Engineer: A phenylalanine sits amid the site on our target, a type II toxin-antitoxin system VapC family toxin from Microbacterium.

The target sequence is: MRILYIDTSALIKRVVAEDESDSLADALRLAVDDAATLMTSRLAEVEVSRALRSRFDGDAADHAVPDALSGVGVAPITDVVLAFARTLEPPVVRTRDAIHLATAIALGAHEVWTYDDRFAEGARRAGIAVQMHGRRRHE

The starting 92-residue minibinder is: MEEAFRQIEEILFEVVENPGESLDGFADQVAEIIRENGLPFKEVQQFIFRFANKYEDRLSFALLERLFYLYKQVYRKLKKINPDADYGYGLQ

Structure prediction before any mutation:
């Protein structure tokens, strides 16, 4: 079974229309058709909520959060994840990157879907394929 | 392949049951099993995570960290043998 880890930056593009949103939506549709398992971290629930509240009124943000996470399984932040995250060294410099990366690795994710360059670099160094759907290669 | 992972599991038990012992010898044993059996490193990584998850409620946080430090030392030993190999995590 193919496991895809979808980080906060990608989840937000599902409900905030941006240049890459159409490409991301197409890729998600294809992944679901291919029976891939979509996963993220419980940390992403916090990050998505905070990010959407900075963009929308409270009521609109509350409706957008479930939409961003729709069809995506949410992995807990366990002691195993935290213990592994503590062993991670640069380039994973932010705590949130370490927890996301540790979660993706613990799940055995085949790919990480993200638009965050710093998290992407950490995932690549960990040997996980990174997809930035719709992102131009010259960027 | 199944026998190799059973041998690795026995070493993981020894690692958590002997917290005062150096990881170096344990890492040598695991690295040799990986090399001799041609084990994909991603599968060994996932095996260690499954072990940690299975025993999470019975292991202290320090012992969980000890398992992941063992994993890092295994990676370092394999890279010394074959620097061009892609083993994933531990490239730092």
């Amino acid at each position: 079974m193919r496991i895809l880890y979808i980080d906060t930056s990608a989840l937000i593009k599902r409900v905030v229309a941006e240049d890459e949103s159409d490409s991301l939506a197409d890729a998600l549709r294809l992944a679901v058709d291919d029976a891939a398992t979509l996963m993220t971290s419980r940390l992403a629930e916090v990050e998505v909520s905070r990010a959407l509240r900075s963009r929308f009124d409270g009521d609109a943000a509350d409706h957008a959060v479930p939409d961003a996470l729709s069809g995506v399984g949410v992995a807990p932040i366990t002691d195993v994840v935290l213990a592994f995250a503590r062993t991670l060294e640069p380039p994973v410099v932010r705590t949130r990157d370490a927890i996301h990366l540790a979660t993706a690795i613990a799940l055995g994710a085949h790919e990480v879907w993200t638009y965050d360059d710093r998290f992407a670099e950490g995932a690549r160094r960990a040997g996980i394929a990174v997809q930035m759907h719709g992102r131009r290669r010259h960027e | 392949m199944e026998e190799a992972f059973r041998q690795i599991e026995e070493i993981l038990f020894e690692v958590v049951e002997n917290p005062g012992e150096s990881l170096d010898g344990f890492a040598d044993q695991v690295a040799e099993i990986i090399r001799e059996n041609g084990l994909p490193f991603k599968e060994v990584q996932q095996f260690i995570f499954r072990f940690a998850n299975k025993y999470e409620d019975r292991l202290s946080f320090a012992l969980l960290e000890r398992l992941f430090y063992l994993y890092k030392q295994v990676y370092r030993k394999l890279k010394k043998i074959n620097p061009d190999a892609d083993y994933g995590y531990g490239l730092q």

Analyst: Every structure and binding effect we discuss is predicted, and none is measured. That phenylalanine is target Phe84, which forms a nonpolar patch with Val80, Ala83 and Ile105. The binder faces it with helices 3 and 4 and its tail loop.

Engineer: Rank the binder mutations F68Q+G88V against the start, our running best. Which is predicted to bind more strongly?

Analyst: The start, by far. Binder Phe68 in helix 4 covers target Val80, Ala83, Phe84 and Thr87, while binder Gly88 in the loop only grazes the surface. The candidate cannot be placed reliably. Polar glutamine probably suits that patch poorly, though the valine may contribute.

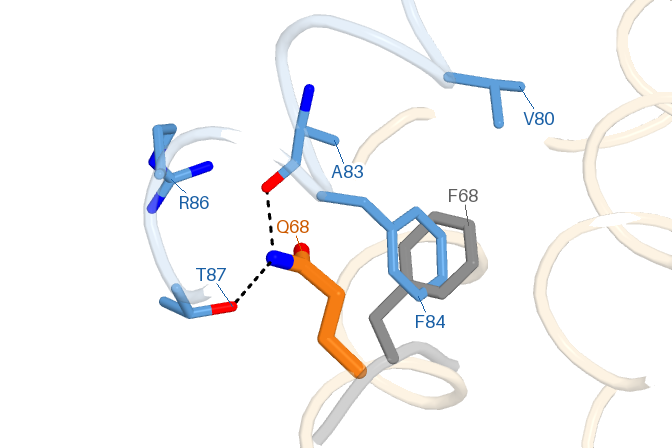
F68Q is shown with the old side chain gray, the new one orange, and target residues including Val80, Ala83 and Phe84 blue. In every panel, a dashed line is a polar contact in that particular model; the discussion ignores those that don't recur across predictions.

Engineer: Does F49H+E65Q improve predicted binding?

Analyst: No, it makes it far worse, leaving the pose uncertain. Binder Phe49 in helix 3 lies against target Val80, Phe84, Ile105 and Ala106, and binder Glu65 in helix 4 pairs with target Arg86. Either histidine's polarity or the lost charge could be responsible.

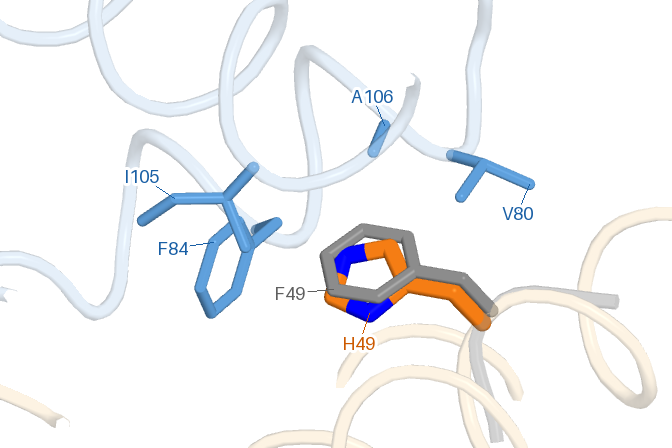
F49H is shown with target Val80, Phe84, Ile105 and Ala106.

Engineer: Would Q45Y+Q46R make the binder better?

Analyst: Probably not; it looks far worse. In helix 3, Tyr45 keeps the contact with target Ile105 and hydrogen-bonds to the backbone of target Ala126. Binder Arg46 moves a hydrogen bond from target Ile105 to Ala109. These contacts don't explain the drop.

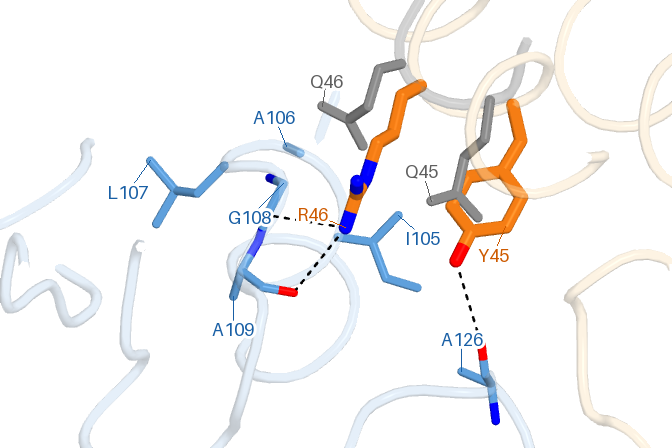
Q45Y+Q46R is shown with target Ile105, Gly108, Ala109 and Ala126.

Engineer: Would you expect Y69N+Q92L to help the binder engage?

Analyst: No, predicted engagement seems unaffected, so the start stays. In helix 4, Asn69 gives up most of tyrosine's contact with target Thr87, and the binder's last residue skims the target either way. Both positions seem peripheral here.

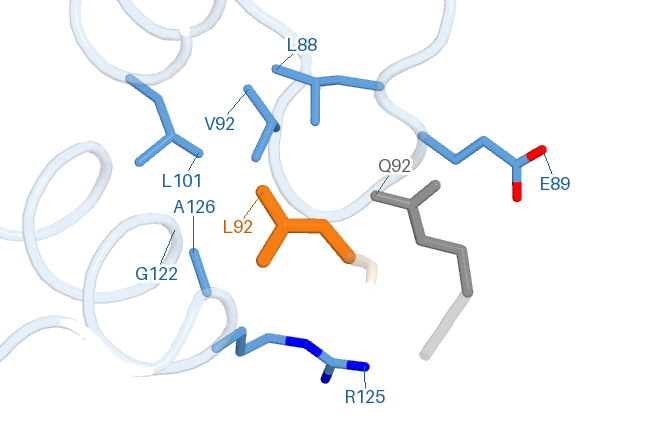
Q92L is shown with target Leu88, Glu89 and Arg125, the old binder laid onto the new pose.

Engineer: Does F61A+L64I cost us anything?

Analyst: Yes, predicted binding falls. In helix 4, Phe61 reaches target Asp79, Leu82, Ala83 and Arg86, a span alanine is probably too small to cover. Binder Ile64 keeps target Val80 but trades Asp79 for Ala83, and binder Glu56 loses its hydrogen bond to target Val80.

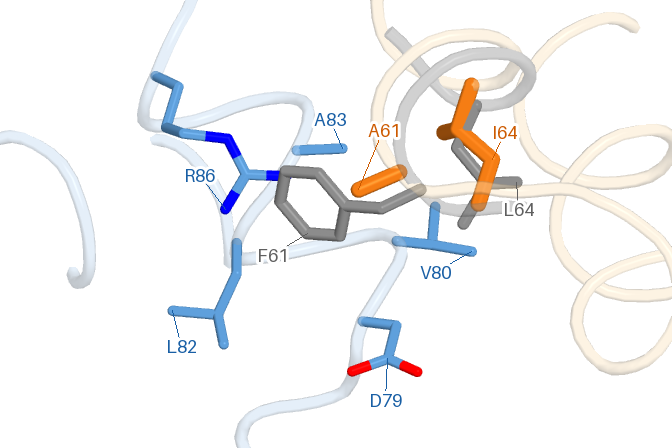
F61A+L64I is shown with target Asp79, Val80, Ala83 and Arg86.

Engineer: How does F49Y+E56D rank against the running best?

Analyst: The running best is predicted to bind far more strongly, and the candidate has no dependable placement. Tyr49 may push a hydroxyl into the nonpolar patch. Also in helix 3, Asp56 may be too short for glutamate's hydrogen bonds to the target backbone at Asp79 and Val80.

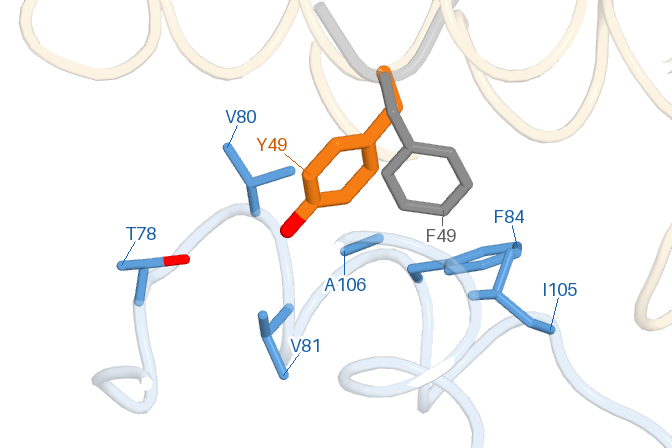
F49Y is shown with target Val80, Phe84, Ile105 and Ala106.

Engineer: Does G90P+L91N improve predicted binding?

Analyst: Yes, and it becomes the running best. These loop positions contribute little contact beforehand. Now Pro90 nestles against target Phe84, Leu88 and Leu101, while Asn91 meets target Leu88 and hydrogen-bonds to the backbone of target Glu89. A rigid ring beside a polar amide plausibly anchors the tail.

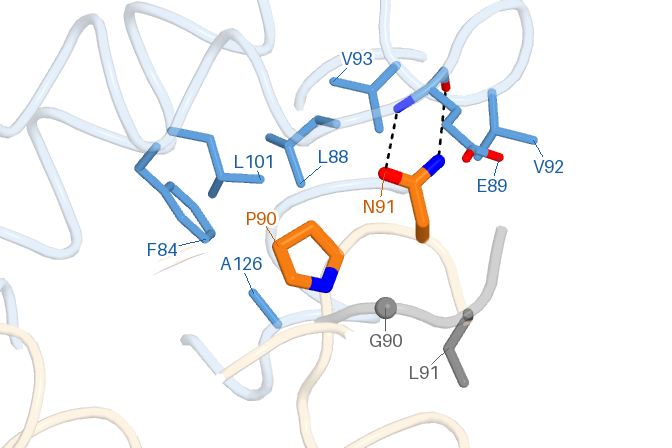
G90P+L91N is shown with target Phe84, Leu88, Glu89 and Leu101, the old binder laid onto the new pose.

Engineer: Would L64A+N91V make the binder better?

Analyst: Probably not; it looks far worse, with no trustworthy pose. Alanine likely leaves a gap where binder Leu64 meets target Asp79 and Val80, and valine's side chain cannot hydrogen-bond as asparagine's can.

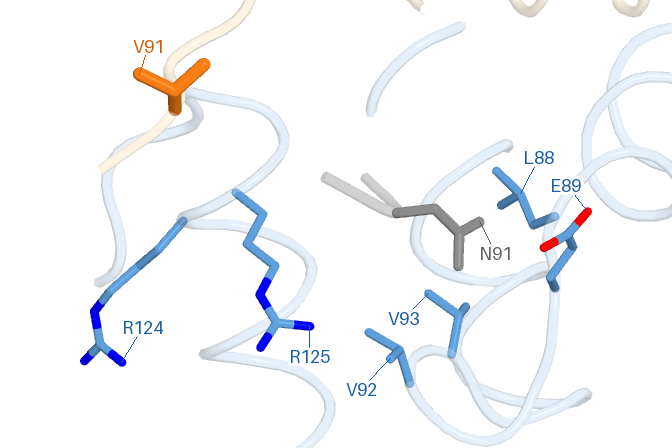
N91V is shown with target Leu88 and Glu89, the candidate laid onto the earlier pose.

Engineer: Would you expect F68Q+K72L to help engagement?

Analyst: No, it is expected to hinder it greatly, and the pose is unresolved. Helix 4 again loses its ring over the nonpolar patch. It also loses Lys72, which hydrogen-bonds to the backbone of target Thr87 and forms a salt bridge with target Glu89. Leucine's side chain can do neither.

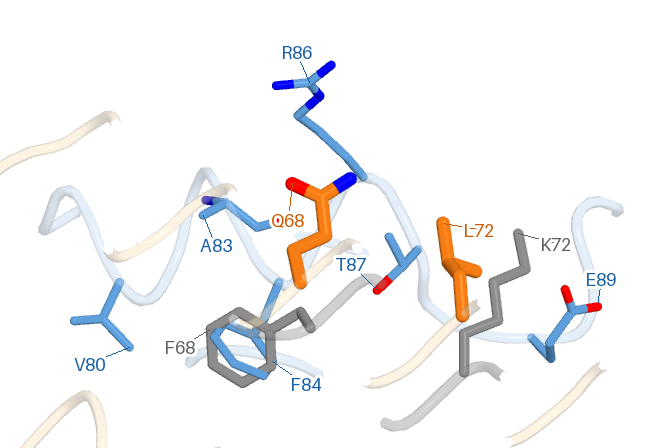
F68Q+K72L is shown with target Val80, Phe84, Thr87 and Glu89.

Engineer: Does E56S+N91K cost us anything?

Analyst: Yes, modelled binding weakens. Binder Ser56 loses glutamate's hydrogen bonds to target Asp79 and Val80. Binder Lys91 finds no lasting partner, even in the acidic target Glu89, and binder Pro90 leaves target Phe84 and Leu88. Both regions appear loosened.

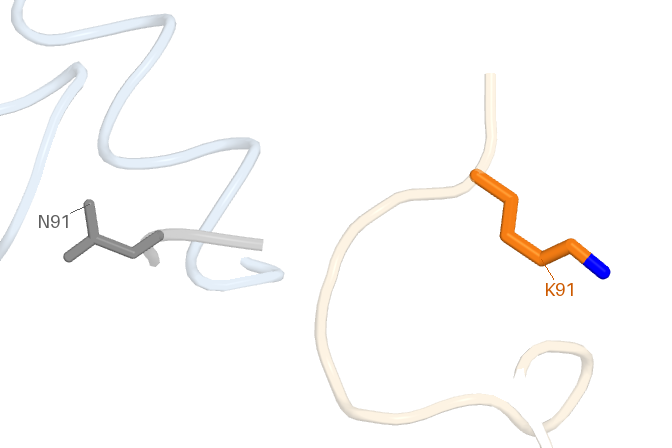
N91K is shown with the old binder laid onto the new pose and no target residue near enough to draw.

Engineer: Rank Y89N+N91M against the running best.

Analyst: The running best is predicted to be stronger. Binder Tyr89 touches target Leu88 and pairs backbones with target Arg125, and Asn89 does neither. Binder Met91 reaches target Phe84 and Leu88, but asparagine's hydrogen bond goes and Pro90 loses those same partners, perhaps displaced by methionine.

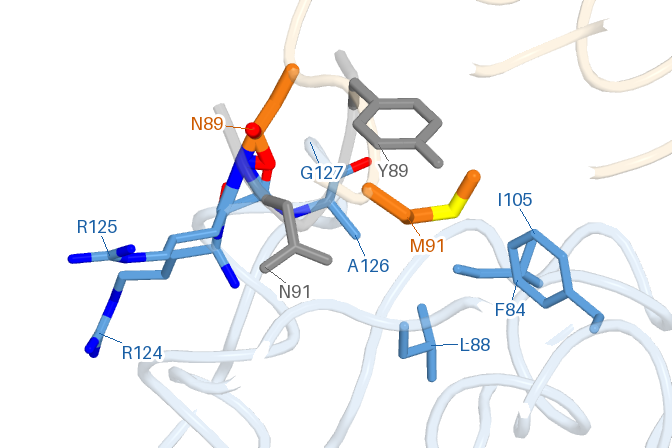
Y89N+N91M is shown with target Phe84, Leu88 and Arg125, the old binder laid onto the new pose.

Engineer: Does Q45N+Y71R improve predicted binding?

Analyst: No, it makes it worse. The shorter Asn45 scarcely reaches target Ile105. In helix 4, Arg71 meets target Phe84 as tyrosine does, but its charge may be unwelcome there. Binder Pro90 again slips off target Phe84 and Leu88.

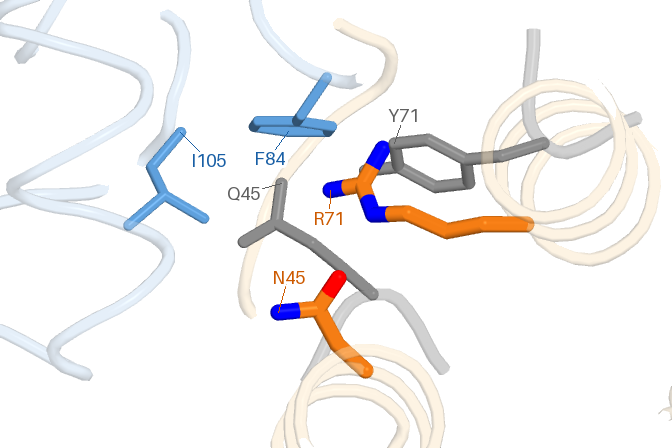
Q45N+Y71R is shown with target Phe84 and Ile105.

Engineer: Would L64M+Y69W make the binder better?

Analyst: Probably not; it looks worse. Both positions keep their target partners, Asp79 and Val80 for Met64, and Thr87 for Trp69. However, binder Glu56 loses its hydrogen bonds to the target backbone, possibly because the longer methionine crowds it.

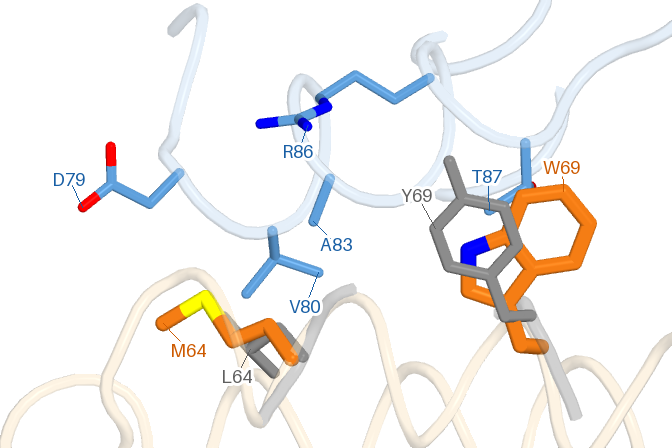
L64M+Y69W is shown with target Asp79, Val80 and Thr87.

Engineer: Would you expect Q45R+D86N to help engagement?

Analyst: Yes, it is predicted to help, and both mutations carry forward. Binder Arg45 stays against target Ile105 and adds a hydrogen bond to the backbone of target Ala126, a job suited to its long stem and polar tip. Loop position 86 only brushes target Arg125 either way, though its lost negative charge could also matter.

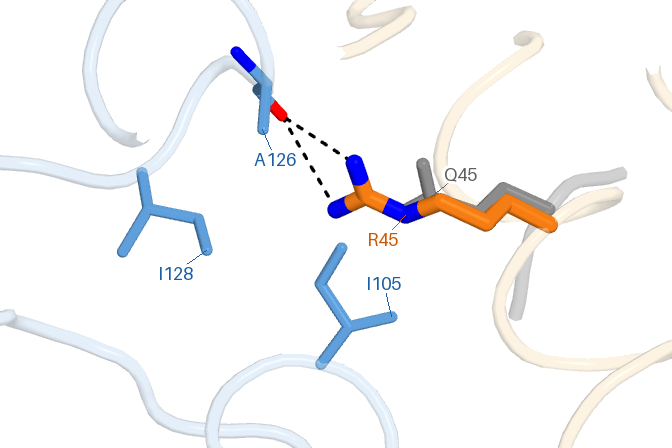
Q45R is shown with target Ile105, Ala126 and Ile128.

Engineer: Does P90W+N91L cost us anything?

Analyst: Yes, computed binding drops. Binder Pro90 now sits among target Phe84, Leu88, Leu101 and Ala126, while tryptophan keeps only Phe84, suggesting it is too bulky. Binder Leu91 loses the hydrogen bond to target Glu89 and gains nothing stable.

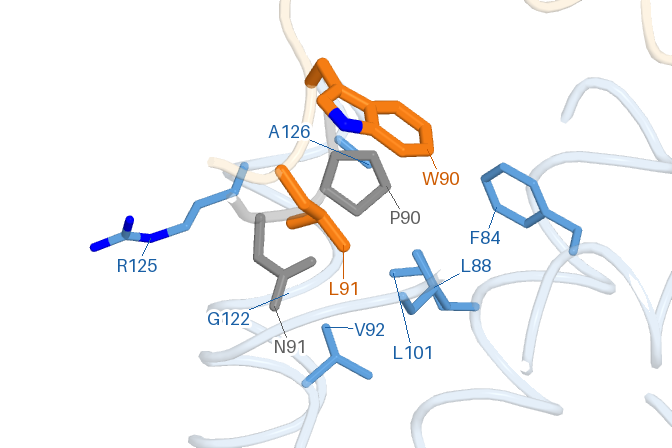
P90W+N91L is shown with target Phe84, Leu88, Leu101 and Ala126, the old binder laid onto the new pose.

Engineer: How does N53T+Y71L rank against the running best?

Analyst: The candidate is predicted to be stronger and takes over. Its own contacts don't explain why: position 53 in helix 3 remains marginal to target Val80, and Leu71 touches target Phe84 less than tyrosine does. The benefit may be indirect, since binder Glu65 settles against target Arg86, and binder Tyr89 and Gln92 engage target Arg125.

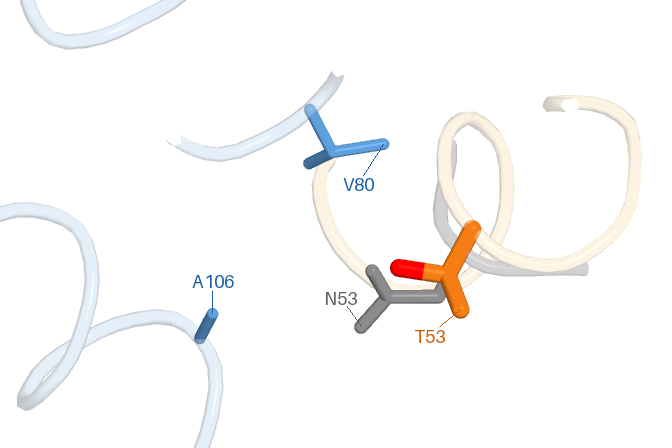
N53T is shown with target Val80 and Ala106.

Engineer: Does Y69L+N91Q improve predicted binding?

Analyst: No, it's roughly neutral and isn't kept. Binder Leu69 replaces tyrosine against target Thr87. Binder Gln91 preserves asparagine's contacts, including the hydrogen bond to target Glu89, and also reaches target Val93. Either amide seems to serve.

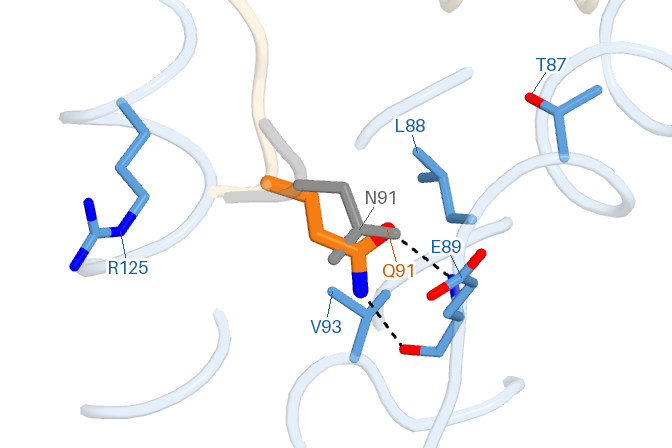
N91Q is shown with target Leu88, Glu89 and Val93.

Engineer: Would L64M+F68Y make the binder better?

Analyst: Probably not; it looks far worse. Binder Tyr68 trades target Val80 for Thr87, perhaps to accommodate its hydroxyl. Binder Met64 adds target Ala83, but binder Glu56 again loses its hydrogen bonds to target Asp79 and Val80.

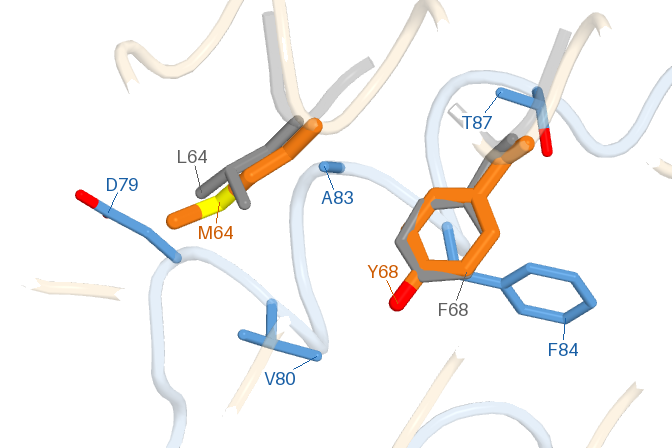
L64M+F68Y is shown with target Asp79, Val80, Ala83, Phe84 and Thr87.

Engineer: Would you expect R45Y+L71K to help engagement?

Analyst: No, it is predicted to hinder it severely. Binder Tyr45 loses arginine's hydrogen bond to target Ala126. Both new side chains press on target Phe84, while binder Pro90 leaves target Phe84 and Leu88. They may be crowding the tail out.

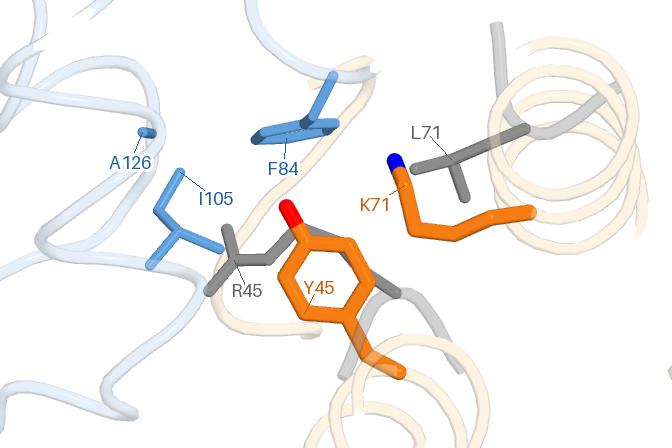
R45Y+L71K is shown with target Phe84, Ile105 and Ala126.

Engineer: Which design is best overall?

Analyst: The one carrying Q45R+N53T+Y71L+D86N+G90P+L91N. It is predicted to bind far better than the start, with a confidently modelled interface.

Its sequence is: MEEAFRQIEEILFEVVENPGESLDGFADQVAEIIRENGLPFKEVRQFIFRFATKYEDRLSFALLERLFYLLKQVYRKLKKINPDANYGYPNQ

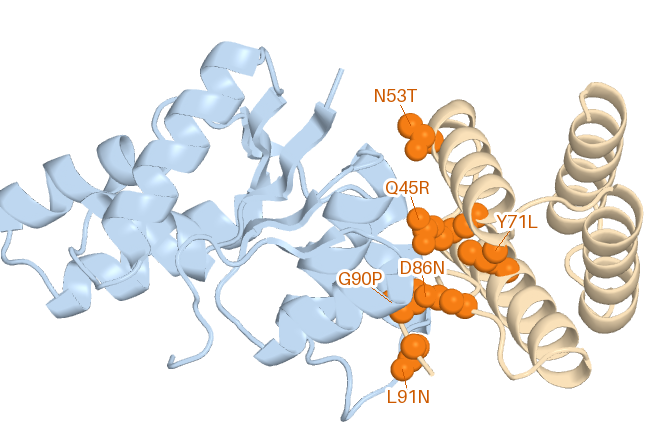
The final complex shows the target in pale blue and the binder in pale orange, with side chains that differ from the start as orange spheres.

Engineer: What does this target want from a binder?

Analyst: Because the mutations come in pairs, each position's role is an inference. The predictions favor a nonpolar binder core of Phe49, Phe61, Leu64 and Phe68 over the target's Val80, Ala83, Phe84 and Ile105. Around it, they favor long polar side chains that reach the target backbone: binder Glu56 to target Asp79 and Val80, Arg45 to target Ala126, and Lys72 to target Thr87. Binder Glu65 and Lys72 also complement the charges of target Arg86 and Glu89.

In the binder's tail, they favor keeping Tyr89, with compact Pro90 against target Phe84 and Leu88 and an amide at 91. Binder position 69 tolerates asparagine or leucine. They disfavor polar groups at binder positions 49 and 68, shorter side chains at 56 and 61, replacing Leu64, tyrosine at 45, positive charge at 71 and bulk at 90. A new contact seems to be a poor trade when it displaces the binder's Glu56 or Pro90.